The site on this MarR-family DNA-binding transcriptional regulator from Hyphomicrobiales poses a problem of mixed chemistry. Phenylalanine, proline and leucine offer nonpolar surface, but arginine, histidine and acidic residues lie close by. A binder has to cover the first group without stripping water from the second and leaving it unpaired.

Target sequence: MDHGTDVARRTRRIVDGRGNSAMKNVWRLNNIGRRMNEALRIFEGRIIELLRQEGHDELTVAHINLTRNLDEDGTRLVELARRATMTKQSMSELVDQVERIGLIAKRPDPSDGRAKLVCFTPRGFAWLEAFHRSLNIAESEMRETLGDTMVTLMIEQLAKYVEHKARGA

Starting design, a helical minibinder of 68 residues: MTPEERAALAAFLDEAGRLERLIRGVEKIIEALEADGEPDQEDIQIYKDYLANLRRKLAEGKAAYARR

In silico complex, binder last:
């Protein structure tokens, strides 16, 4: 992974007849999707680091895709998969992994006696509390870098975009 | 209200709301465990102990804010 030169990259002169490399690098590296992905990776990496500092080193980023979509009173497996944009099979495998770690368990759903809810265990709730603290710190650091107004605007506009597409879907 | 007082209230309401959601979630899990055909009393007690801790934290936060 390039650690500084691509981030601080300068516009490179295009060589006549063969300058495709510079043009490819500009549009592939400087678009909204690329920037959002890079920022997300940095943000999530910071959260993982903070969780480890609190003694929570048992989960990966993939596991957080499960836990961020899990309600405090439980979520049915099918709905969890839908929220996480995963197949039911892939989510089931992820649930089994996190259940073996001890942060979640499958419980009966009292509103539908044949269904199962995926629920946090007390250990899972302790992890969720640590995650909440880590998230607050990571976001506070981002606000210090970008400004409070900018981060608030980013949250609002991204939520609006997501909501618009969900209605259209 | 001063900016400091407004910030303190917002922080208190945010944390209290978070704890209340956790409490409600744990209460529902306990209800589900108690409705099981063969309830696991040790498992239920583990959740009840955690619930008691959450309720204590909420009460402590309310008391601390009231002393402002």
């Amino acid at each position: 992974m390039d650690h500084g030169t691509d981030v601080a990259r300068r516009t490179r002169r295009i060589v006549d007849g063969r300058g495709n490399s510079a043009m490819k690098n500009v549009w592939r590296l400087n678009n909204i999707g690329r920037r959002m992905n890079e920022a997300l990776r940095i943000f999530e990496g910071r959260i993982i680091e903070l969780l480890r500092q609190e003694g929570h080193d048992e989960l990966t980023v993939a596991h957080i895709n499960l836990t961020r979509n899990l309600d405090e009173d439980g979520t049915r497996l099918v709905e969890l998969a839908r929220r996480a944009t995963m197949t039911k099979q892939s989510m089931s495998e992820l649930v089994d992994q996190v259940e073996r770690i001890g942060l979640i368990a499958k419980r009966p759903d009292p509103s539908d006696g044949r269904a199962k809810l995926v629920c946090f265990t007390p250990r899972g709730f302790a992890w969720l509390e640590a995650f909440h603290r880590s998230l607050n710190i990571a976001e506070s650091e981002m606000r210090e870098t970008l400004g409070d107004t900018m981060v608030t605007l980013m949250i609002e506009q991204l939520a609006k975009y997501v909501e618009h597409k969900a209605r259209g879907a | 209200m001063t900016p400091e007082e407004r910030a303190a209230l917002a922080a208190f309401l945010d944390e209290a709301g978070r704890l209340e959601r956790l409490i409600r979630g744990v209460e529902k899990i306990i209800e589900a465990l108690e409705a099981d055909g063969e309830p696991d009393q040790e498992d239920i007690q583990i959740y009840k102990d955690y619930l008691a801790n959450l309720r204590r934290k909420l009460a402590e936060g309310k008391a601390a804010y009231a002393r402002r």

All structures here are computed rather than measured, and every statement about binding is a prediction drawn from the modelled interface. Each mutant is made from and compared with the parent sequence, meaning the best design up to that point.

## Mutant 1: L54D

With L54D, predicted binding is weaker. Leu54, on the binder's second helix, only grazes the target's Glu129. Aspartate would put one negative charge near another, so repulsion is a plausible cause, although the mutant gives no reliable pose in which to check this. The edit is dropped.

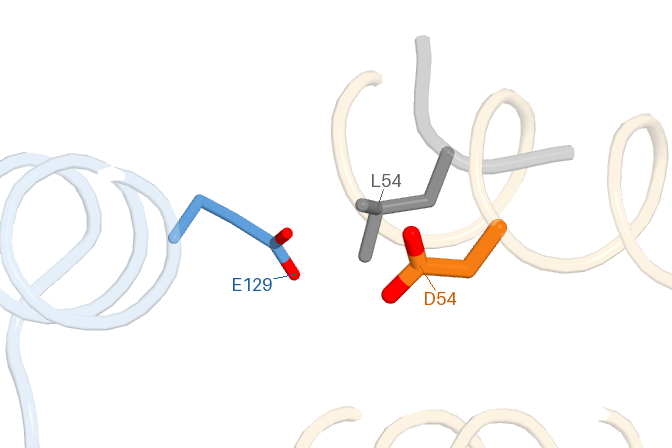
L54D beside the target's Glu129, with the old side chain in gray, the new one in orange and the target residue in blue. Throughout, dashed lines are the polar contacts of just the one model drawn; the text follows the consensus of the predictions, so the two can differ.

## Mutant 2: I29T and A32S

I29T and A32S together make the modelled interface deteriorate. On the binder's first helix, Ile29 rests against the target's Cys119 and Phe125, and Ala32 against its Pro110. The mutant cannot be placed with confidence. Hydroxyl groups probably suit these nonpolar partners poorly, but neither edit can be blamed alone.

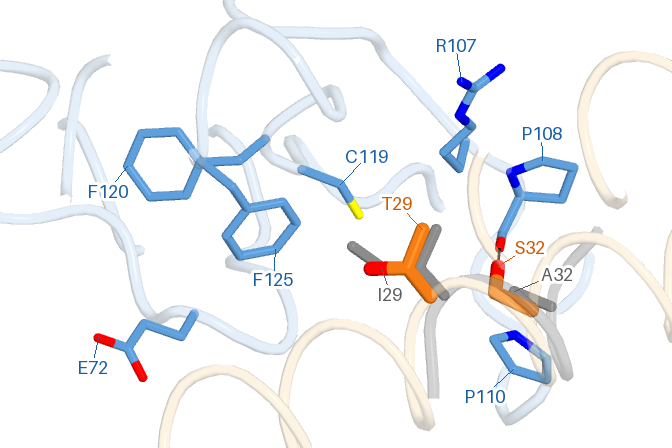
I29T and A32S, with target residues including Pro110, Cys119 and Phe125.

## Mutant 3: E15F and V26N

The modelled interaction gets weaker with E15F and V26N. In the first helix of the parent sequence, Glu15 brushes the target's His132, while Val26 lies against its Phe125. No dependable pose emerges. A polar amide facing that aromatic ring may be costly, though the added bulk at position 15 could also contribute.

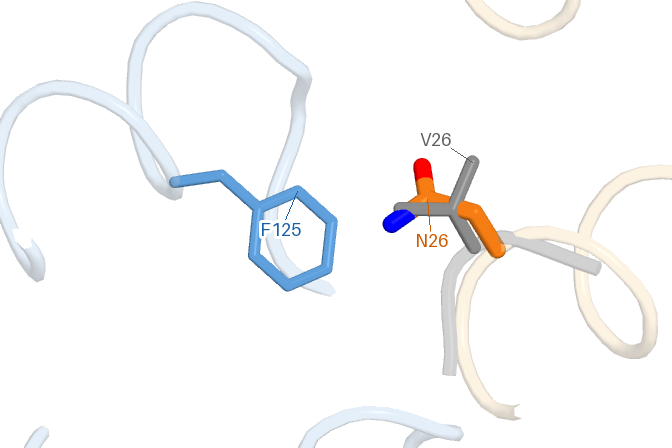
V26N next to the target's Phe125.

## Mutant 4: I29Y and Y50H

Combining I29Y with Y50H gives weaker predicted binding. The binder's Ile29 and Tyr50 meet the target's Phe125 from different helices, and Tyr50 also touches its Pro122 and hydrogen-bonds to its Glu129. The new contacts are uncertain. Tyrosine may be too large at position 29, or histidine may cover less nonpolar surface at 50.

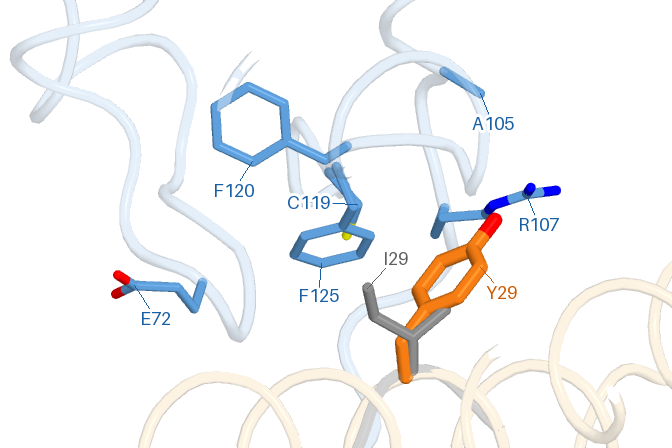
I29Y laid onto the pose of the parent sequence, with target residues including Arg107, Cys119 and Phe125.

## Mutant 5: L33V

L33V leaves predicted binding about the same. Valine at this first-helix position still leans on the target's Arg107, suggesting that a shorter nonpolar side chain suffices. Elsewhere, the binder's Asp36 gains contact with the target's Pro108, and the binder's Arg18 loses its hydrogen bond to the target's His132. Leu33 stays.

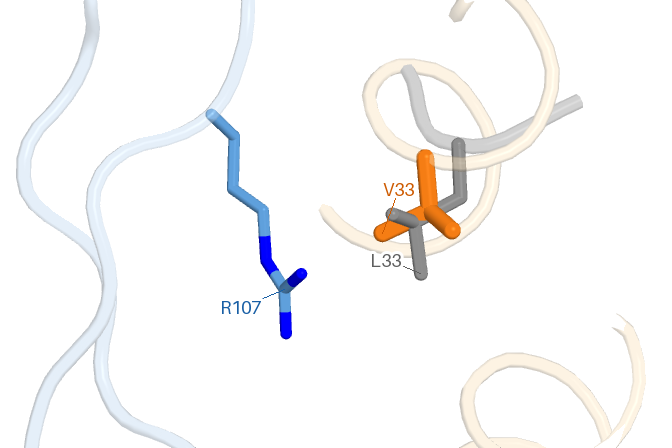
L33V beside the target's Arg107.

## Mutant 6: A16V, G25A and Y47L

With A16V, G25A and Y47L, the modelled interface deteriorates. On the binder's first helix, Ala16 has no steady partner and Gly25 skims the target's Glu72 and Asp73. Tyr47, on the second, lies against the target's Arg107, Thr121 and Pro122 and hydrogen-bonds to Arg107 and the Phe120 backbone. Leucine cannot form those bonds, but with three edits and no trustworthy pose, the cause remains open.

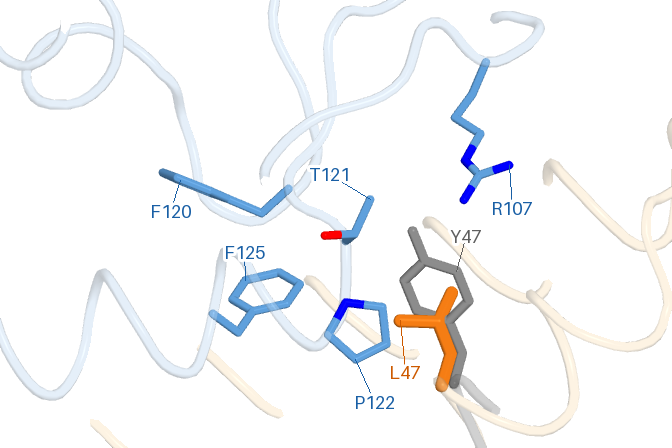
Y47L laid onto the pose of the parent sequence, with target residues including Arg107, Phe120 and Pro122.

## Mutant 7: Y47T, Y50V and K57R

Y47T, Y50V and K57R make the modelled interaction weaker. The binder's second helix gives up both rings that touch the target's Pro122, which plausibly leaves too little surface in contact. Arginine keeps the charge that Lys57 uses in a salt bridge with the target's Glu129, but the pose is too uncertain to show whether the bridge survives.

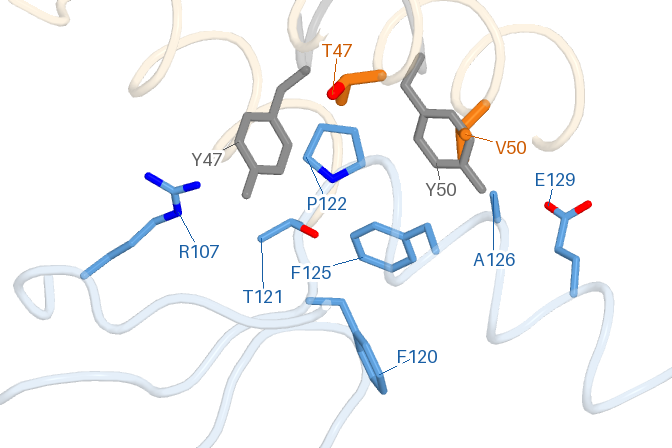
Y47T and Y50V, with target residues including Arg107, Pro122, Phe125 and Glu129.

## Mutant 8: Y47V

With Y47V alone, predicted binding is essentially unchanged. The tyrosine's hydrogen bonds vanish and the binder shifts, setting Val47 against the target's Pro122 and Phe125. The binder's Leu22, Val26 and Leu33 pick up the target's Asp73, Glu72 and Pro122 respectively, while Arg18 leaves the target's His132 and Leu22 leaves its Phe125. The new contacts may offset the losses. Tyr47 is retained.

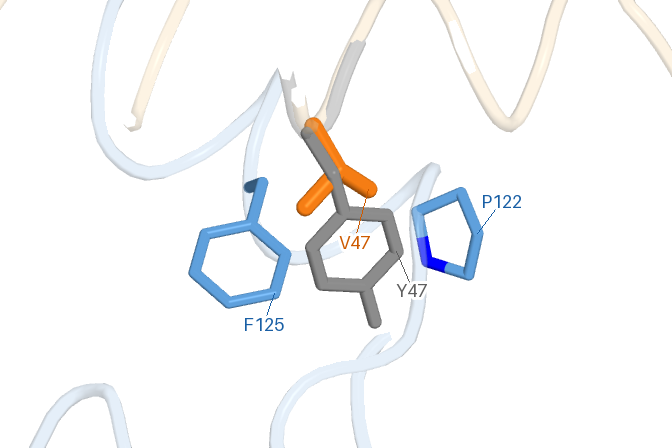
Y47V near the target's Pro122 and Phe125, with the old binder laid onto the new pose.

## Mutant 9: E15Q, L33E and D43L

Predicted binding is weaker with E15Q, L33E and D43L. In the parent sequence, Glu15 is peripheral, whereas Leu33 presses on the target's Arg107 and Asp43, from the second helix, forms a salt bridge with it. The edits swap the nonpolar and acidic roles around that arginine. Their arrangement may matter, but no reliable pose confirms this.

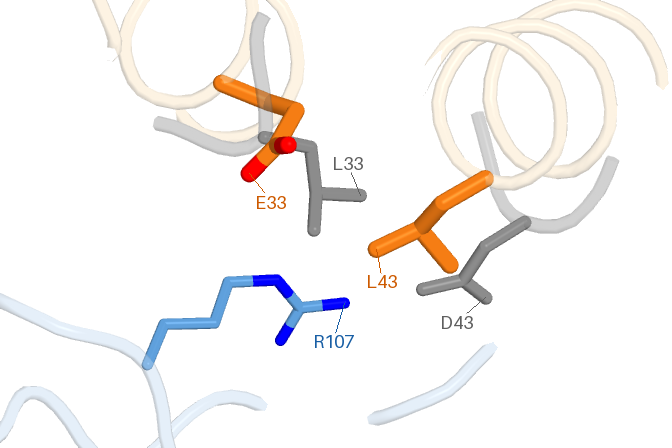
L33E and D43L around the target's Arg107.

## Mutant 10: L33Y and L54N

The pair L33Y and L54N causes the modelled interface to deteriorate. A bulky ring replaces the leucine against the target's Arg107, and an amide replaces the one near its Glu129. The binder's placement is unresolved. Crowding at position 33 and asparagine's low preference for helices are both possible reasons.

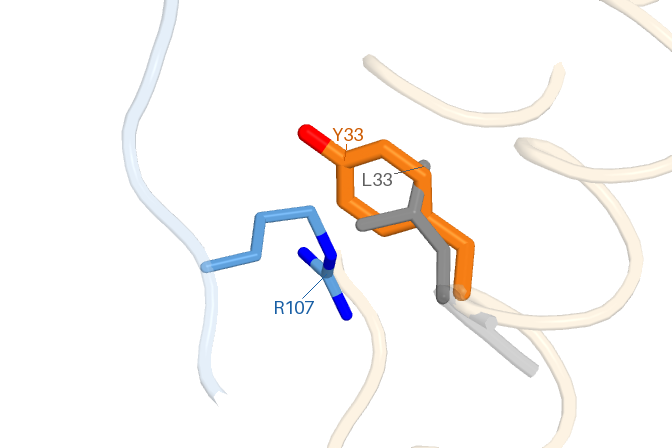
L33Y next to the target's Arg107.

## Mutant 11: Y50F

After Y50F, the modelled interaction holds roughly steady. Phenylalanine keeps the ring against the target's Pro122 and Phe125 but loses the hydrogen bond to its Glu129. That bond therefore seems to add little in this setting, perhaps because water can replace it. The edit is not carried forward.

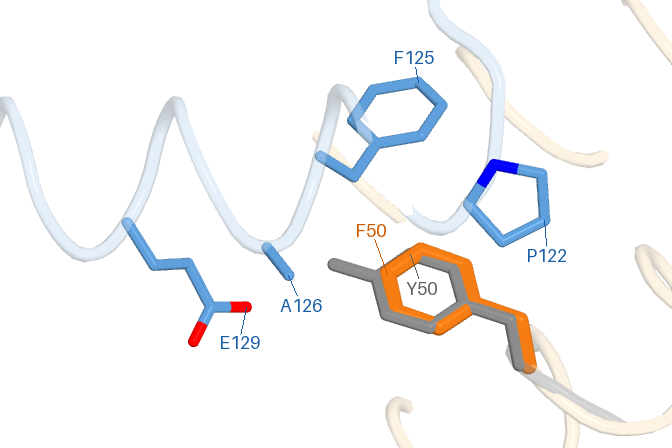
Y50F with the target's Pro122, Phe125, Ala126 and Glu129.

## Mutant 12: V26A

V26A weakens predicted binding. The binder's Val26 touches the target's Phe125, and with alanine the complex has no well-defined pose. Alanine is nonpolar and favors helices, so the likely problem is its shorter reach. The starting design remains the parent sequence.

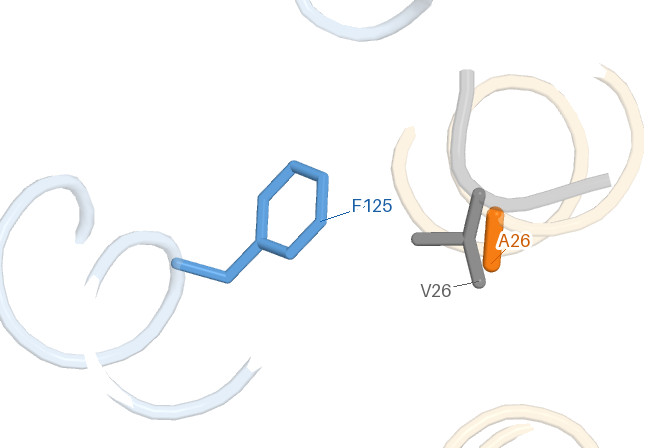
V26A beside the target's Phe125.

## Mutant 13: I46A

With I46A, the modelled interface improves greatly. Both isoleucine and alanine at this second-helix position touch the target's Pro122, so the contacts do not explain the gain. A smaller side chain might let the helix settle more comfortably, or alanine might stabilize the helix itself. This mutant becomes the parent sequence.

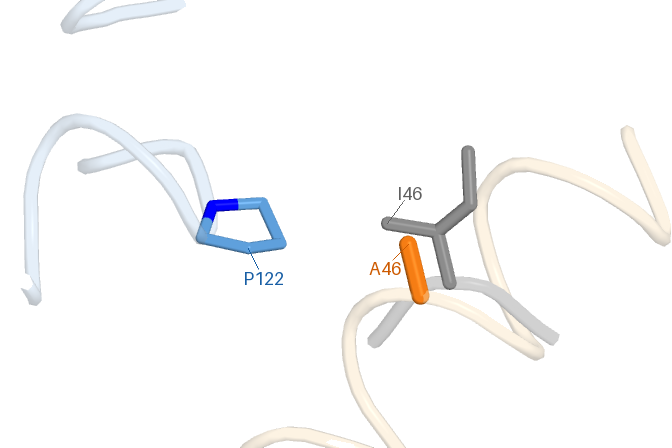
I46A next to the target's Pro122.

## Mutant 14: R18F and Y50Q

R18F and Y50Q together make predicted binding much stronger. Arg18, on the binder's first helix, forms a salt bridge with the target's Glu129 and touches its His132. Phe18 instead spreads across the target's Leu128, Glu129 and His132. Gln50 loses the tyrosine's hydrogen bond to Glu129 but rests on the target's Pro122 and Phe125.

The binder's Asp14 also gains hydrogen bonds to the target's His132 and Asn136, and its Leu22 reaches the target's Leu128. Broader coverage of this target helix may explain the result, though neither edit is tested alone. Both are carried forward.

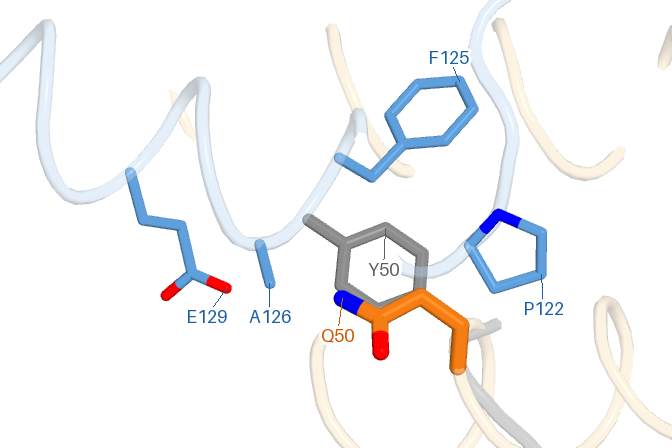
Y50Q with the target's Pro122, Phe125, Ala126 and Glu129.

## Mutant 15: L22N

L22N makes little difference to the modelled interaction. Asparagine on the binder's first helix keeps leucine's contact with the target's Phe125 and loses the one with its Leu128. That contact appears dispensable, and the position tolerates a polar amide. The parent sequence keeps Leu22.

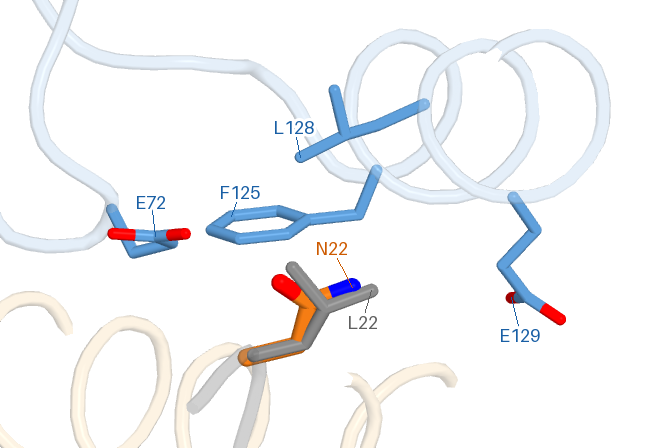
L22N with the target's Glu72, Phe125, Leu128 and Glu129.

## Mutant 16: D14A

Predicted binding stays about level with D14A. Alanine loses the hydrogen bonds to the target's His132 and Asn136, and the binder's Phe18 slips off the target's Leu128. Hydrogen bonds at an interface's edge compete with water, which may be why these count for so little. Asp14 is kept.

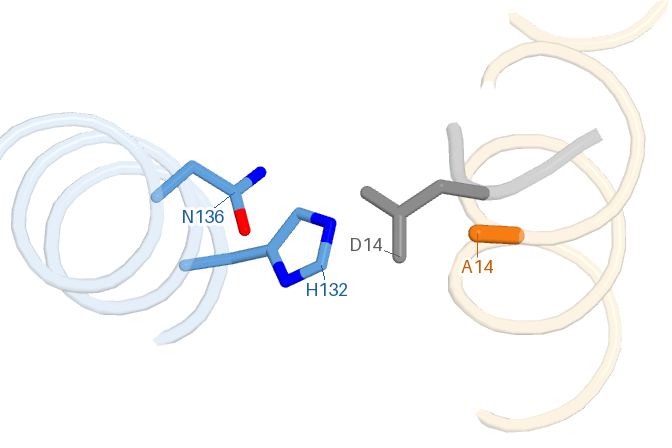
D14A near the target's His132 and Asn136.

## Mutant 17: A46L, L54K and K57V

With A46L, L54K and K57V, the modelled interface deteriorates sharply. Leu46 presses on the target's Pro122, which Ala46 only grazes in the current parent sequence. Val57 loses the salt bridge to the target's Glu129, while Lys54 forms one. The binder's Leu22 trades the target's Leu128 for Glu129, and its Gln50 gains a hydrogen bond to the target's Pro122 backbone.

Renewed bulk at position 46 is a reasonable suspect given I46A, but moving the lysine may also cost something. None of the edits is kept.

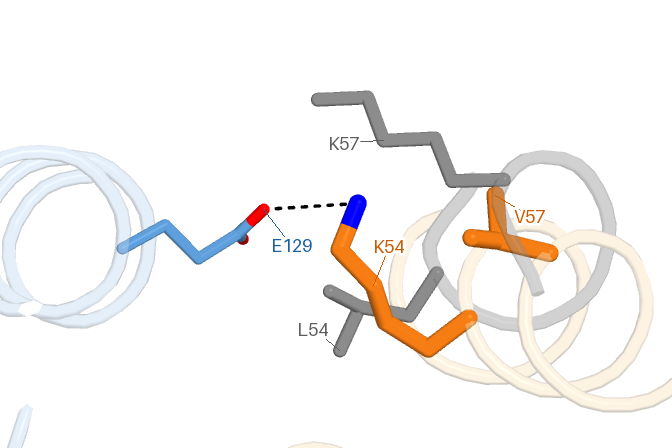
L54K and K57V around the target's Glu129.

## Mutant 18: Y47E

Y47E makes the modelled interaction much weaker. Glutamate touches only the target's Pro122, giving up the hydrogen bonds to its Arg107 and Phe120 backbone and the packing against Arg107, Thr121 and Phe125. The binder's Asp36 gains contact with the target's Pro108. Since valine is tolerated here in an earlier parent sequence, a charge beside nonpolar surface may matter as well as the lost contacts. Tyr47 stays.

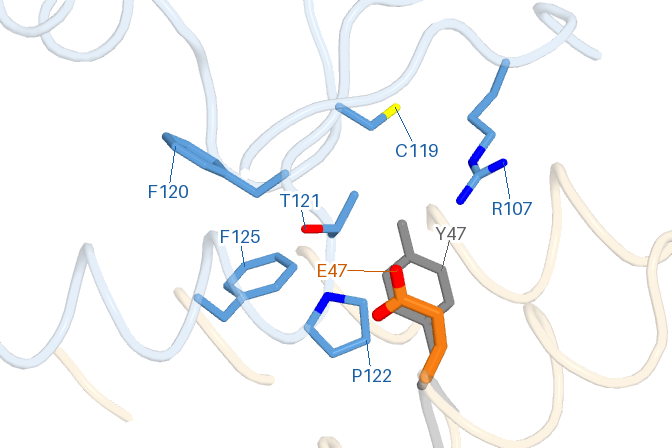
Y47E with target residues including Arg107, Phe120, Pro122 and Phe125.

## Mutant 19: R21K, A32I and Q50Y

R21K, A32I and Q50Y together give stronger predicted binding. Lys21, like the arginine before it, hardly reaches the target's Glu72. Ile32 sits against the target's Pro110, which alanine only skims. Tyr50 keeps contact with the target's Pro122 and Phe125, adds its Ala126, and hydrogen-bonds to Glu129 and the Ala126 backbone. The binder's Leu22 moves from the target's Leu128 to Glu129. Fuller packing at positions 32 and 50 probably helps, though the shares cannot be separated. All three edits are kept.

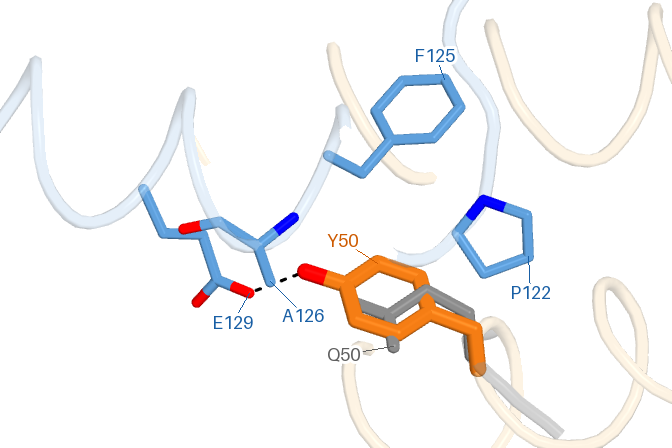
Q50Y with the target's Pro122, Phe125, Ala126 and Glu129.

## What this target wants

Mutant 19 is the best design overall, with much stronger predicted binding than the start and a confidently modelled interface. It carries R18F, R21K, A32I and I46A, with position 50 back at tyrosine.

Final sequence: MTPEERAALAAFLDEAGFLEKLIRGVEKIIEILEADGEPDQEDIQAYKDYLANLRRKLAEGKAAYARR

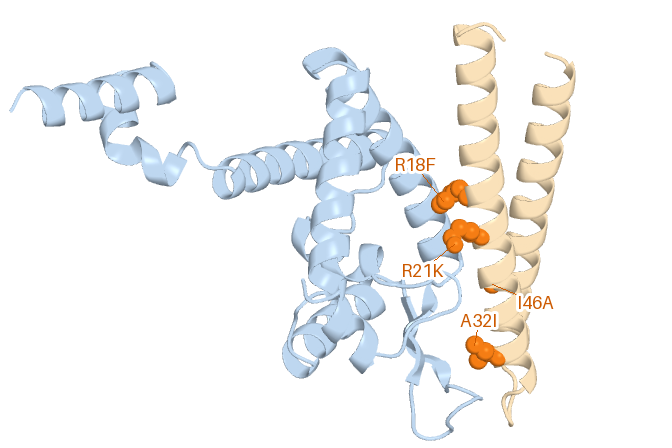
The whole final complex, with the target in pale blue, the binder in pale orange and the side chains that differ from the start as orange spheres.

The predictions favor a nonpolar center, with the binder's Val26, Ile29 and Tyr50 gathered around the target's Phe125, although position 50 also accommodates phenylalanine or glutamine. Beside the target's Pro122, they favor a small residue at position 46, the clearest gain from a single edit. An aromatic ring at 18 near the target's His132 and a branched nonpolar side chain at 32 against its Pro110 extend the interface, each supported only in combination with other edits.

The favored designs also give the target's charges partners: its Arg107 meets the binder's nonpolar Leu33, acidic Asp43 and hydrogen-bonding Tyr47, and its Glu129 pairs with the binder's Lys57. Binder positions 14 and 22 look more forgiving. The predictions argue against acidic residues at 47 or 54, shrinking Val26 to alanine and bulk at 46, and, less certainly, against polar side chains at 26 and 29.